The target was a DUF4259 domain-containing protein from Nocardioides, and the binder was an antibody Fv made of a heavy-chain and a light-chain variable domain. Structures and binding outcomes alike were computed from modelled interfaces; nothing here was measured. Residues are numbered sequentially along each chain.

Target sequence: MSVWGTGAFENDEAAAWCDELDDHADPGDFAVRTLRTGDTPGRVVAAASWLAAGVPGVAEPVDGPSTPPITPDAETADAAVEALGAVLTDEPWFGQWADPAERAAARAYVRSVIETWETTIG

Starting binder sequence: VH: QVQLVQSGAEVKKPGASVKVSCKASGYTRTTYFMHWVRQAPGQGLEYMGWILSKSGFTNYAQKFQGRVTMTRDTSISTVYMEVRRLRSDDTAVYYCATSPLAIDVWGQGTLVTVSS VL: DIVMTQSPSSLSASVGDRVTITCRASQNIGNGLHWYQHEPGKAPKLLIYAASNLGGGVTSRFSGSGSGTDFTLTISTLQPEDFATYYCLQYVYAPYTFGGGTKVDIK

The two are predicted to dock like this:
Amino acid sequence: MSVWGTGAFENDEAAAWCDELDDHADPGDFAVRTLRTGDTPGRVVAAASWLAAGVPGVAEPVDGPSTPPITPDAETADAAVEALGAVLTDEPWFGQWADPAERAAARAYVRSVIETWETTIG
Amino acid sequence: QVQLVQSGAEVKKPGASVKVSCKASGYTRTTYFMHWVRQAPGQGLEYMGWILSKSGFTNYAQKFQGRVTMTRDTSISTVYMEVRRLRSDDTAVYYCATSPLAIDVWGQGTLVTVSS
Amino acid sequence: DIVMTQSPSSLSASVGDRVTITCRASQNIGNGLHWYQHEPGKAPKLLIYAASNLGGGVTSRFSGSGSGTDFTLTISTLQPEDFATYYCLQYVYAPYTFGGGTKVDIK
């Protein structure tokens, strides 16, 4: 599994997820199911970030899926916060960034997505 | 707006346990991080850990692992923090805190005094 | 655990002075640092979030700067109500950790 940046879509798991989303007949449902199934950290962060960009006023992340984000519902916020909370405890995931600065940035990014969900719909 | 109200002050003996409650109001959601922070007399702020209010996932600072348990009751929007096997150096004001912006909403604090 | 080294531990200054307080993290934490003001008998108050962003309702006399390991809180013109203890908090590595605090006394 490769990482090449600290953003939502700068890893192999997220890149694969974006391709699946772009091919899916119901991308909103696919993204929400990613959050609810306790999927791998890269896929969870990708899904939570893409869905957050559907909230008015939230900037779309760079290099995400080509599918435009949709307006999420209130239950999506709960799913995102729960799934991202689990990601924060996944030390093997963050261990993939060898550089301590990048590791810190990756954690901070996940924290920023959580804060977006906590403030935008809460 | 989000508000946090904590249970009242407690006086305990060494070896006892204490359970502090923190009730959230003004959230339109059922899930949020609740953080716990304490301050002993004459000391700085000390982070204890967090709980996710819906799932109950927790993360505890190493110092508190094994002595602290955080739980929740989603039906009344309340989280609890319990410290077991109290020592005199657990005397502190205990705060709960949450978002919506960057851990900016704090409870009023609960003084726990541990004395023989 | 990440150690947050805050300095100075205390200072005295006059109303109108420019005050700077620093925090140094034992590891790179990006911009993952908040600043808090704490008065005895009250809950802590968020001043600056994510190193440089002003908290809600916080006067623009407060500002934050820095990234990586070195961070600064600045009070541009000290006022009588700024008599308090100031803490940094890193929120990147669990467990989150506070600095030791800086007590600001007004001369």
């Amino acid at each position: 599994m490769s990482v090449w940046g600290t953003g939502a879509f700068e890893n192999d798991e997220a890149a694969a997820w974006c391709d699946e989303l772009d091919d899916h007949a119901d991308p909103g449902d696919f993204a929400v199911r990613t959050l609810r199934t306790g999927d791998t950290p890269g896929r969870v962060v990708a899904a939570a970030s893409w869905l957050a960009a559907g909230v008015p006023g939230v900037a779309e992340p760079v290099d995400g899926p080509s599918t435009p984000p949709i307006t999420p519902d209130a239950e999506t916020a709960d799913a995102a916060v729960e799934a991202l909370g689990a990601v924060l405890t996944d030390e093997p995931w963050f261990g993939q960034w060898a550089d301590p600065a990048e590791r810190a940035a990756a954690r901070a990014y996940v924290r920023s997505v959580i804060e977006t969900w906590e403030t935008t719909i809460g | 707006q989000v508000q946090l109200v904590q249970s009242g002050a407690e006086v305990k003996k060494p070896g006892a346990s204490v359970k502090v409650s923190c009730k959230a109001s003004g959230y339109t959601r059922t899930t949020y991080f609740m953080h716990w922070v304490r301050q002993a007399p004459g000391q700085g702020l000390e982070y204890m850990g967090w709980i996710l209010s819906k799932s109950g996932f927790t993360n505890y600072a190493q110092k508190f692992q094994g002595r602290v348990t955080m739980t929740r009751d989603t039906s009344i929007s309340t989280v609890y923090m319990e410290v077991r096997r109290l020592r005199s150096d657990d005397t502190a004001v205990y705060y709960c805190a949450t978002s919506p912006l960057a851990i900016d909403v704090w409870g009023q604090g609960t003084l726990v005094t541990v004395s023989s | 655990d990440i150690v947050m080294t805050q300095s100075p531990s205390s200072l005295s200054a006059s109303v109108g002075d420019r005050v700077t307080i620093t925090c140094r993290a034992s590891q790179n934490i990006g911009n993952g640092l908040h600043w808090y003001q704490h008065e005895p008998g009250k809950a802590p108050k968020l001043l600056i979030y994510a190193a440089s962003n002003l908290g809600g309702g916080v006067t623009s006399r407060f500002s934050g700067s820095g990234s990586g390991t070195d961070f600064t809180l600045t009070i541009s013109t000290l006022q009588p109500e700024d008599f308090a203890t100031y803490y940094c908090l890193q929120y990147v590595y669990a467990p989150y950790t506070f600095g030791g605090g800086t007590k600001v006394d007004i001369k």

The site lay mostly on target helices. It combined acidic residues (Asp78, Glu82, Glu115, Glu118), two arginines (Arg107, Arg111), and a smoother surface of alanines, Gly85, Val81, Leu88 and Ile114. In the starting model, the heavy chain covered the acidic and greasy part. Its Thr31 and Ser55 hydrogen-bonded to target Glu82, Phe33 sat against Val81, Gly85, Leu88 and Ile114, and Leu52 lay over Glu82 and Gly85. The light chain faced the arginines: Tyr91 rested on Arg111, while Val92 and Tyr93 touched Ala104 and Arg107.

## Mutant 1: heavy-chain Ser55Asn

The predicted effect of heavy-chain Ser55Asn on binding, judged against the parent sequence, was a reduction, so Ser55 was kept. Ser55, in CDR-H2, had met target Glu82 twice, through its backbone and through its side-chain hydroxyl. Asn55 had no reliable modelled position, so its own contacts cannot be described. Asparagine is also polar but larger, and the extra bulk may have suited this spot poorly.

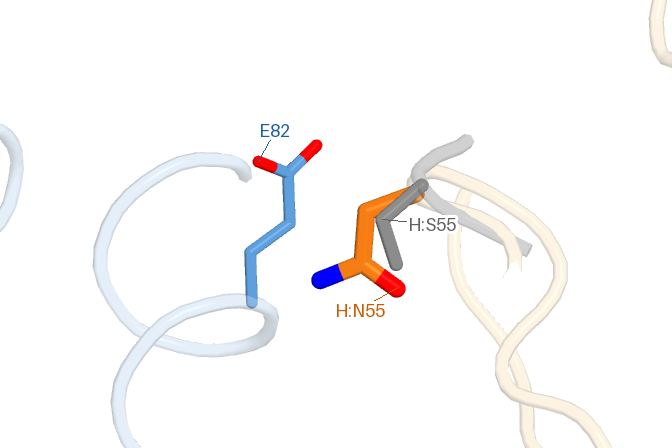
Heavy-chain Ser55Asn beside target Glu82, with the old side chain in gray, the new one in orange and the target residue in blue. Dashes in these pictures mark polar contacts in a single prediction; the description keeps to bonds found in a majority of the models.

## Mutant 2: heavy-chain Phe33Met / light-chain Ile29Leu

Summary for heavy-chain Phe33Met / light-chain Ile29Leu: a predicted setback, and neither swap was carried forward. Phe33, in CDR-H1, had filled a nonpolar area formed by target Val81, Gly85, Leu88 and Ile114. Light-chain Ile29, in CDR-L1, had only a marginal contact with target Ala104. Neither new side chain was placed dependably. Loss of the aromatic ring at position 33 is a plausible cause, but the paired swaps cannot be separated.

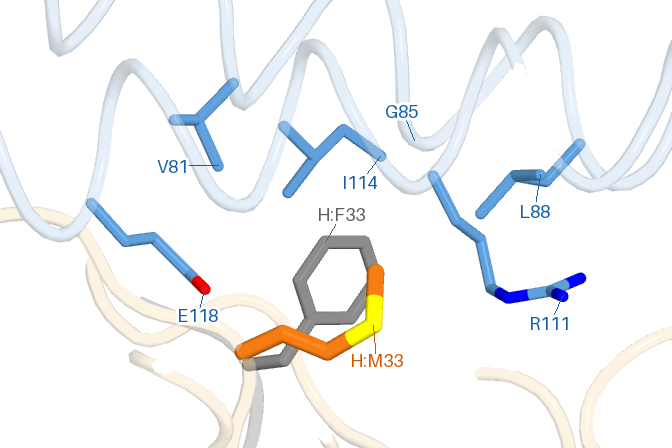
Heavy-chain Phe33Met with target Val81, Gly85, Leu88, Arg111, Ile114 and Glu118.

## Mutant 3: heavy-chain Ser55Met

The entry for heavy-chain Ser55Met listed its predicted effect on binding as strongly unfavorable, and serine stayed in the parent sequence. The residue being replaced again supplied both a backbone and a side-chain hydrogen bond to target Glu82. Met55 could not be positioned with confidence. Methionine is long and nonpolar, so it could not replace the hydroxyl's hydrogen bond to an acidic partner, which probably contributed to the loss.

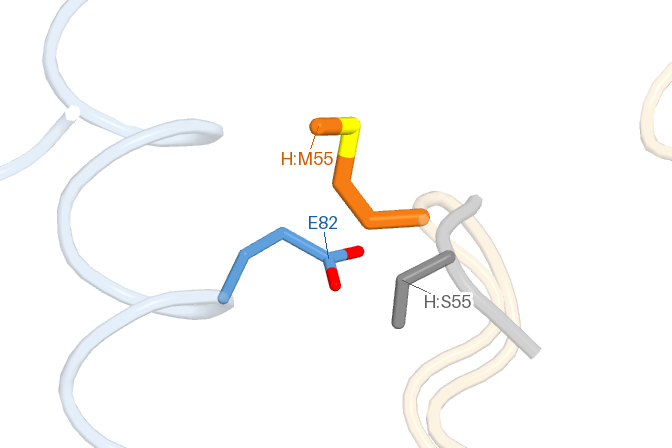
Heavy-chain Ser55Met beside target Glu82.

## Mutant 4: heavy-chain Pro100Tyr

Heavy-chain Pro100Tyr was predicted to reduce binding relative to the parent sequence, which therefore kept its proline. Pro100, in CDR-H3, had made only glancing contact with target Glu115, Glu118 and Thr119. The model gave no trustworthy placement for Tyr100. A much larger side chain may have been hard to accommodate here, although the contacts alone do not show this.

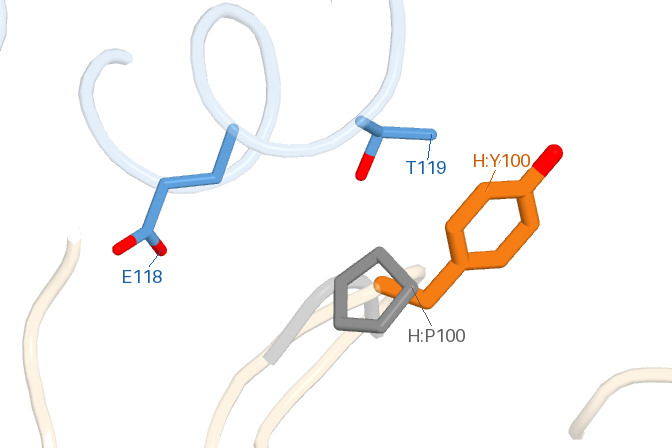
Heavy-chain Pro100Tyr near target Glu118 and Thr119.

## Mutant 5: heavy-chain Leu52Tyr

Summary for heavy-chain Leu52Tyr: a large predicted setback, and the swap was dropped. Leu52, in CDR-H2, had lain against target Glu82 and Gly85, making nonpolar contact beside the acidic group. Tyr52 had no dependable position in the model. Tyrosine is bulkier than leucine, and crowding is a reasonable inference.

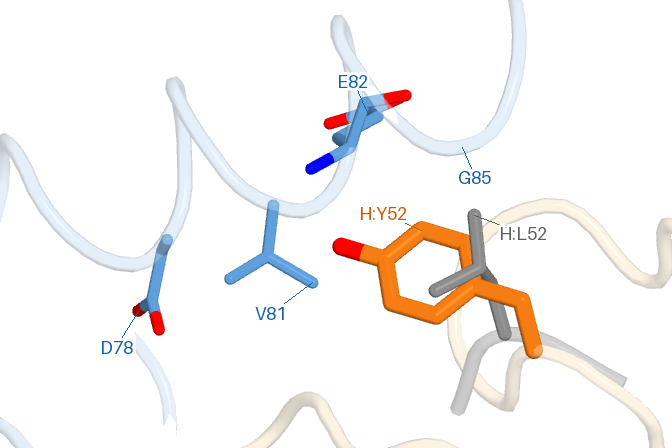
Heavy-chain Leu52Tyr with target Asp78, Val81, Glu82 and Gly85.

## Mutant 6: light-chain Gly32Asp

The entry for light-chain Gly32Asp listed its predicted effect on binding as highly favorable, and the mutant became the new parent sequence. Gly32, in CDR-L1, had no side chain and no steady contact with the target. Asp32 formed a modelled salt bridge with target Arg111, and the attraction of opposite charges likely explains much of the gain. On the heavy chain, Trp50 also came to rest on target Gly85, and Pro100 on Glu118.

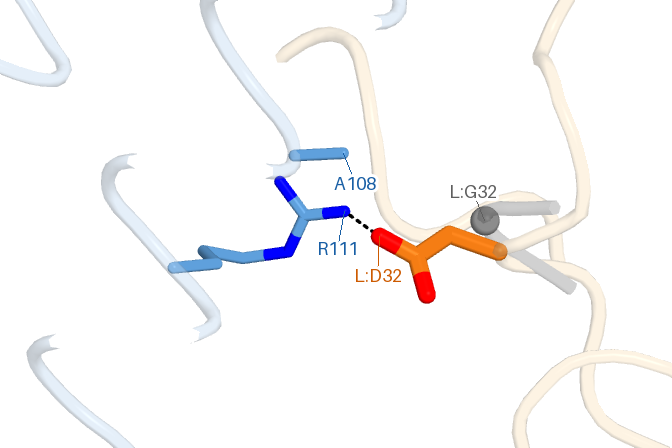
Light-chain Gly32Asp with target Ala108 and Arg111.

## Mutant 7: light-chain Gly30Val / light-chain Val92Leu

The predicted effect of light-chain Gly30Val / Val92Leu on binding, judged against the parent sequence, was an improvement, and both swaps were carried forward. Gly30, in CDR-L1, had scarcely met target Ala104, whereas Val30 lay against Ala104 and Ala108. In CDR-L3, Val92 had touched Ala104 and Arg107; Leu92 kept both and added Ala108. Greater nonpolar contact with the alanines probably helped, though the two swaps' shares are unknown. There were costs: heavy-chain Phe33 lost its contact with target Ile114, and light-chain Asp32 now sat near the like-charged Glu115.

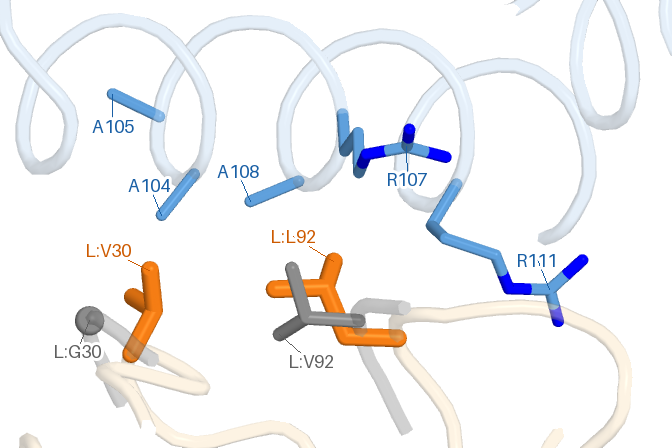
Light-chain Gly30Val and Val92Leu with target Ala104, Ala105, Arg107, Ala108 and Arg111.

## Mutant 8: light-chain Tyr96Phe

Summary for light-chain Tyr96Phe: a predicted setback, so Tyr96 remained. This CDR-L3 tyrosine had only brushed target Leu88 and Arg111, and Phe96 kept no steady contact with the target. The swap removed just a hydroxyl group. Losing that marginal contact may have mattered, but such a small change explains the result only weakly.

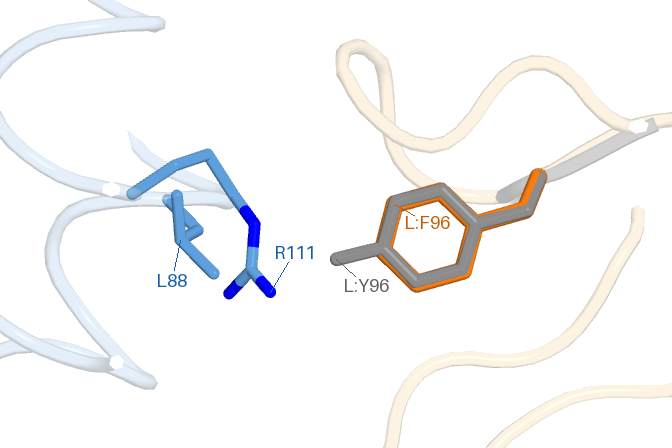
Light-chain Tyr96Phe near target Leu88 and Arg111.

## Mutant 9: heavy-chain Pro100Tyr

The entry for heavy-chain Pro100Tyr, now tested in the improved parent sequence, listed its predicted effect on binding as unfavorable. Proline was retained. In this background Pro100 rested firmly on target Glu118, while Tyr100 only grazed it. A new hydrogen bond from the backbone of heavy-chain Thr30 to target Asp78 did not make up the difference. The bulkier tyrosine apparently fitted less well against Glu118.

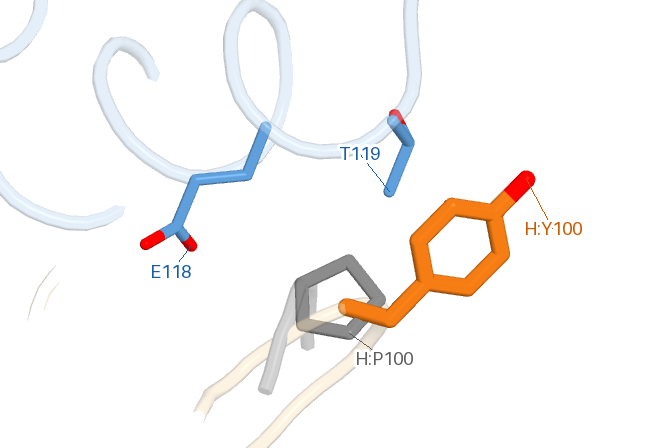
Heavy-chain Pro100Tyr near target Glu118 and Thr119, in the updated parent sequence.

## Mutant 10: light-chain Tyr91Trp

The predicted effect of light-chain Tyr91Trp on binding, judged against the parent sequence, was a reduction, and tyrosine was kept. Tyr91, in CDR-L3, lay against target Arg111, and so did Trp91. Both side chains are aromatic, and the contacts do not explain why the larger one fared worse.

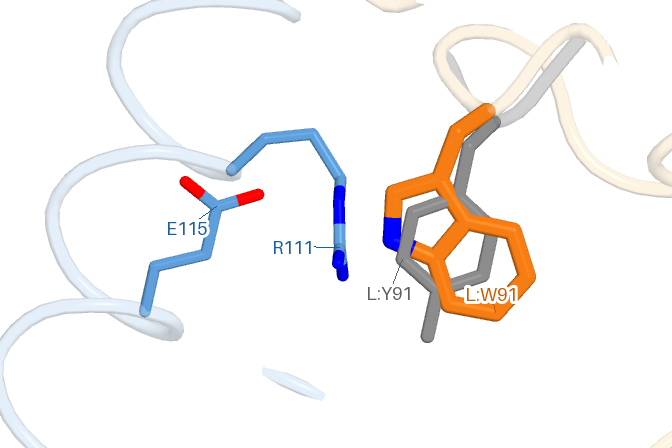
Light-chain Tyr91Trp with target Arg111 and Glu115.

## Mutant 11: heavy-chain Thr31Ser / heavy-chain Ala102Lys

Summary for heavy-chain Thr31Ser / Ala102Lys: a predicted setback, with neither swap retained. Thr31, in CDR-H1, had hydrogen-bonded to target Asp78 and Glu82 and touched Val81. Ser31 kept the backbone bond to Asp78 and the side-chain bond to Glu82, but lost the side-chain bond to Asp78 and the contact with Val81. Residue 102, in CDR-H3, had no steady target contact as alanine or as lysine. Serine lacks threonine's methyl group, which may account for the lost Val81 contact, but the pair leaves the cause of the overall result open.

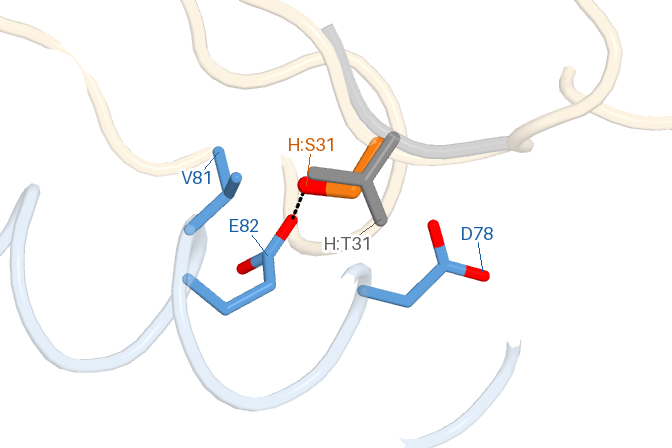
Heavy-chain Thr31Ser with target Asp78, Val81 and Glu82.

## Mutant 12: heavy-chain Phe33Ile / light-chain Tyr93Arg

The entry for heavy-chain Phe33Ile / light-chain Tyr93Arg listed its predicted effect on binding as strongly unfavorable, and the parent sequence stood. Phe33 had covered target Val81, Gly85 and Leu88, while light-chain Tyr93, in CDR-L3, had rested on target Arg107. Neither replacement had a reliable modelled position. Isoleucine gave up the aromatic ring, and arginine brought positive charge towards a positively charged residue; either could have hurt, and the pair does not say which did.

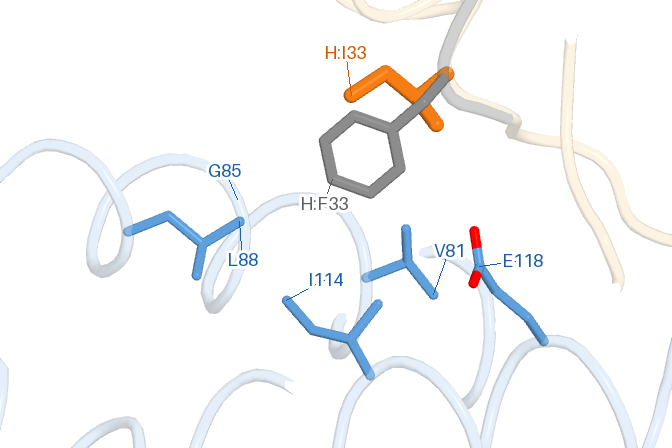
Heavy-chain Phe33Ile, laid onto the earlier design's pose, with target Val81, Gly85, Leu88, Ile114 and Glu118.

## Mutant 13: heavy-chain Ser55Arg / light-chain Tyr96Asn

The predicted effect of heavy-chain Ser55Arg / light-chain Tyr96Asn on binding, judged against the parent sequence, was a reduction, so both original residues stayed. Arg55 kept the backbone hydrogen bond to target Glu82 and added a salt bridge with it. Light-chain Asn96 lost the slight contacts that Tyr96 had made with Leu88 and Arg111, and heavy-chain Trp50 moved off Gly85. These losses may have outweighed the new charge pairing, but the contacts do not settle the matter.

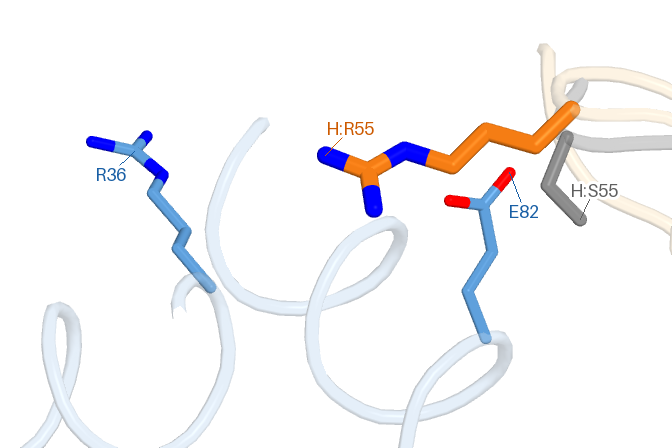
Heavy-chain Ser55Arg with target Arg36 and Glu82.

## Mutant 14: light-chain Tyr93Asn / light-chain Tyr96Ile

Summary for light-chain Tyr93Asn / Tyr96Ile: a predicted neutral change, and the parent sequence was left as it was. Asn93 still lay against target Arg107, as Tyr93 had. Ile96 kept a faint contact with Arg111 but not with Leu88. Retaining the Arg107 contact with an uncharged side chain may help explain why little changed, although opposing effects of the two swaps could also have cancelled.

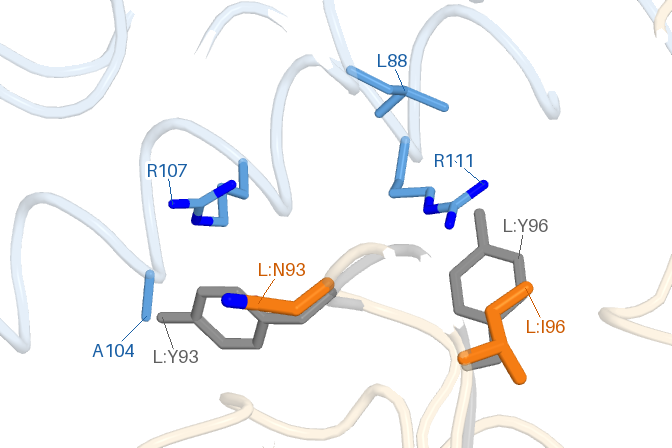
Light-chain Tyr93Asn and Tyr96Ile with target Leu88, Ala104, Arg107 and Arg111.

## Mutant 15: heavy-chain Phe33Asp

The entry for heavy-chain Phe33Asp listed its predicted effect on binding as strongly unfavorable, and phenylalanine was kept. Phe33 had been in contact with target Val81, Gly85 and Leu88. Asp33 had no dependable modelled position. Placing a charged, nonaromatic side chain in a largely nonpolar area is a likely reason for the loss.

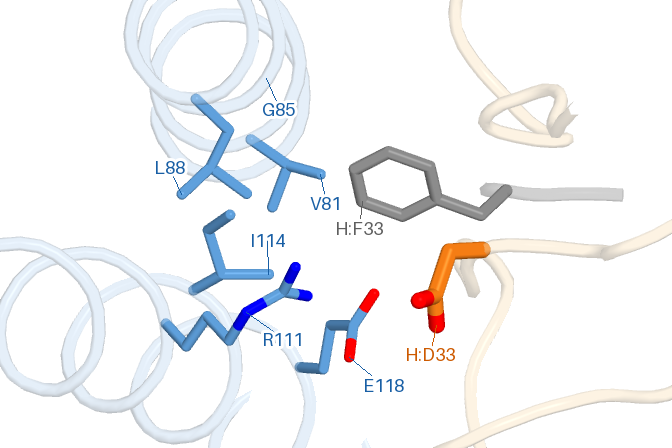
Heavy-chain Phe33Asp with target Val81, Gly85, Leu88, Arg111, Ile114 and Glu118.

## The final sequence

The best design overall was the mutant that added light-chain Gly30Val and Val92Leu to Gly32Asp. Its binding was predicted to be far better than that of the starting sequence, from three light-chain swaps and an unchanged heavy chain.

Final binder sequence: VH: QVQLVQSGAEVKKPGASVKVSCKASGYTRTTYFMHWVRQAPGQGLEYMGWILSKSGFTNYAQKFQGRVTMTRDTSISTVYMEVRRLRSDDTAVYYCATSPLAIDVWGQGTLVTVSS VL: DIVMTQSPSSLSASVGDRVTITCRASQNIVNDLHWYQHEPGKAPKLLIYAASNLGGGVTSRFSGSGSGTDFTLTISTLQPEDFATYYCLQYLYAPYTFGGGTKVDIK

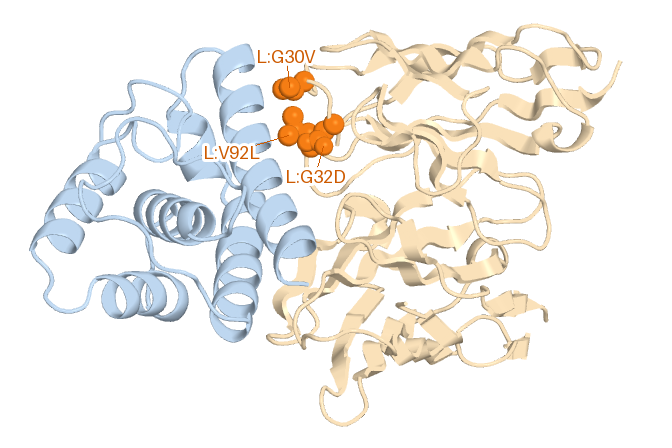
The whole final complex, with the target in pale blue, the binder in pale orange, and the side chains that differ from the start as orange spheres.

## What this target wants from a binder

The predictions favor a heavy chain that pairs polar groups with the target's acidic residues and an aromatic ring with its nonpolar patch. At heavy-chain position 55, small, polar serine suited Glu82; asparagine and methionine were each predicted to be worse, as was arginine when paired with another swap. Position 33 favored phenylalanine against Val81, Gly85 and Leu88: aspartate alone was strongly disfavored, and methionine and isoleucine also lost ground in paired tests. Leucine at 52 and compact proline at 100 were preferred to tyrosine. Threonine at 31 served Asp78, Val81 and Glu82, though its value was not isolated.

On the light chain, the clearest lesson was a negative charge at position 32, near Arg111, though the nearby Glu115 makes its exact placement important. Nonpolar side chains at 30 and 92 were favored together against Ala104 and Ala108. Tyrosine was preferred to tryptophan at 91 and to phenylalanine at 96, for reasons the contacts leave unclear. Position 93 seemed to tolerate an uncharged polar residue beside Arg107, while arginine there is best avoided, a caution resting on paired swaps alone.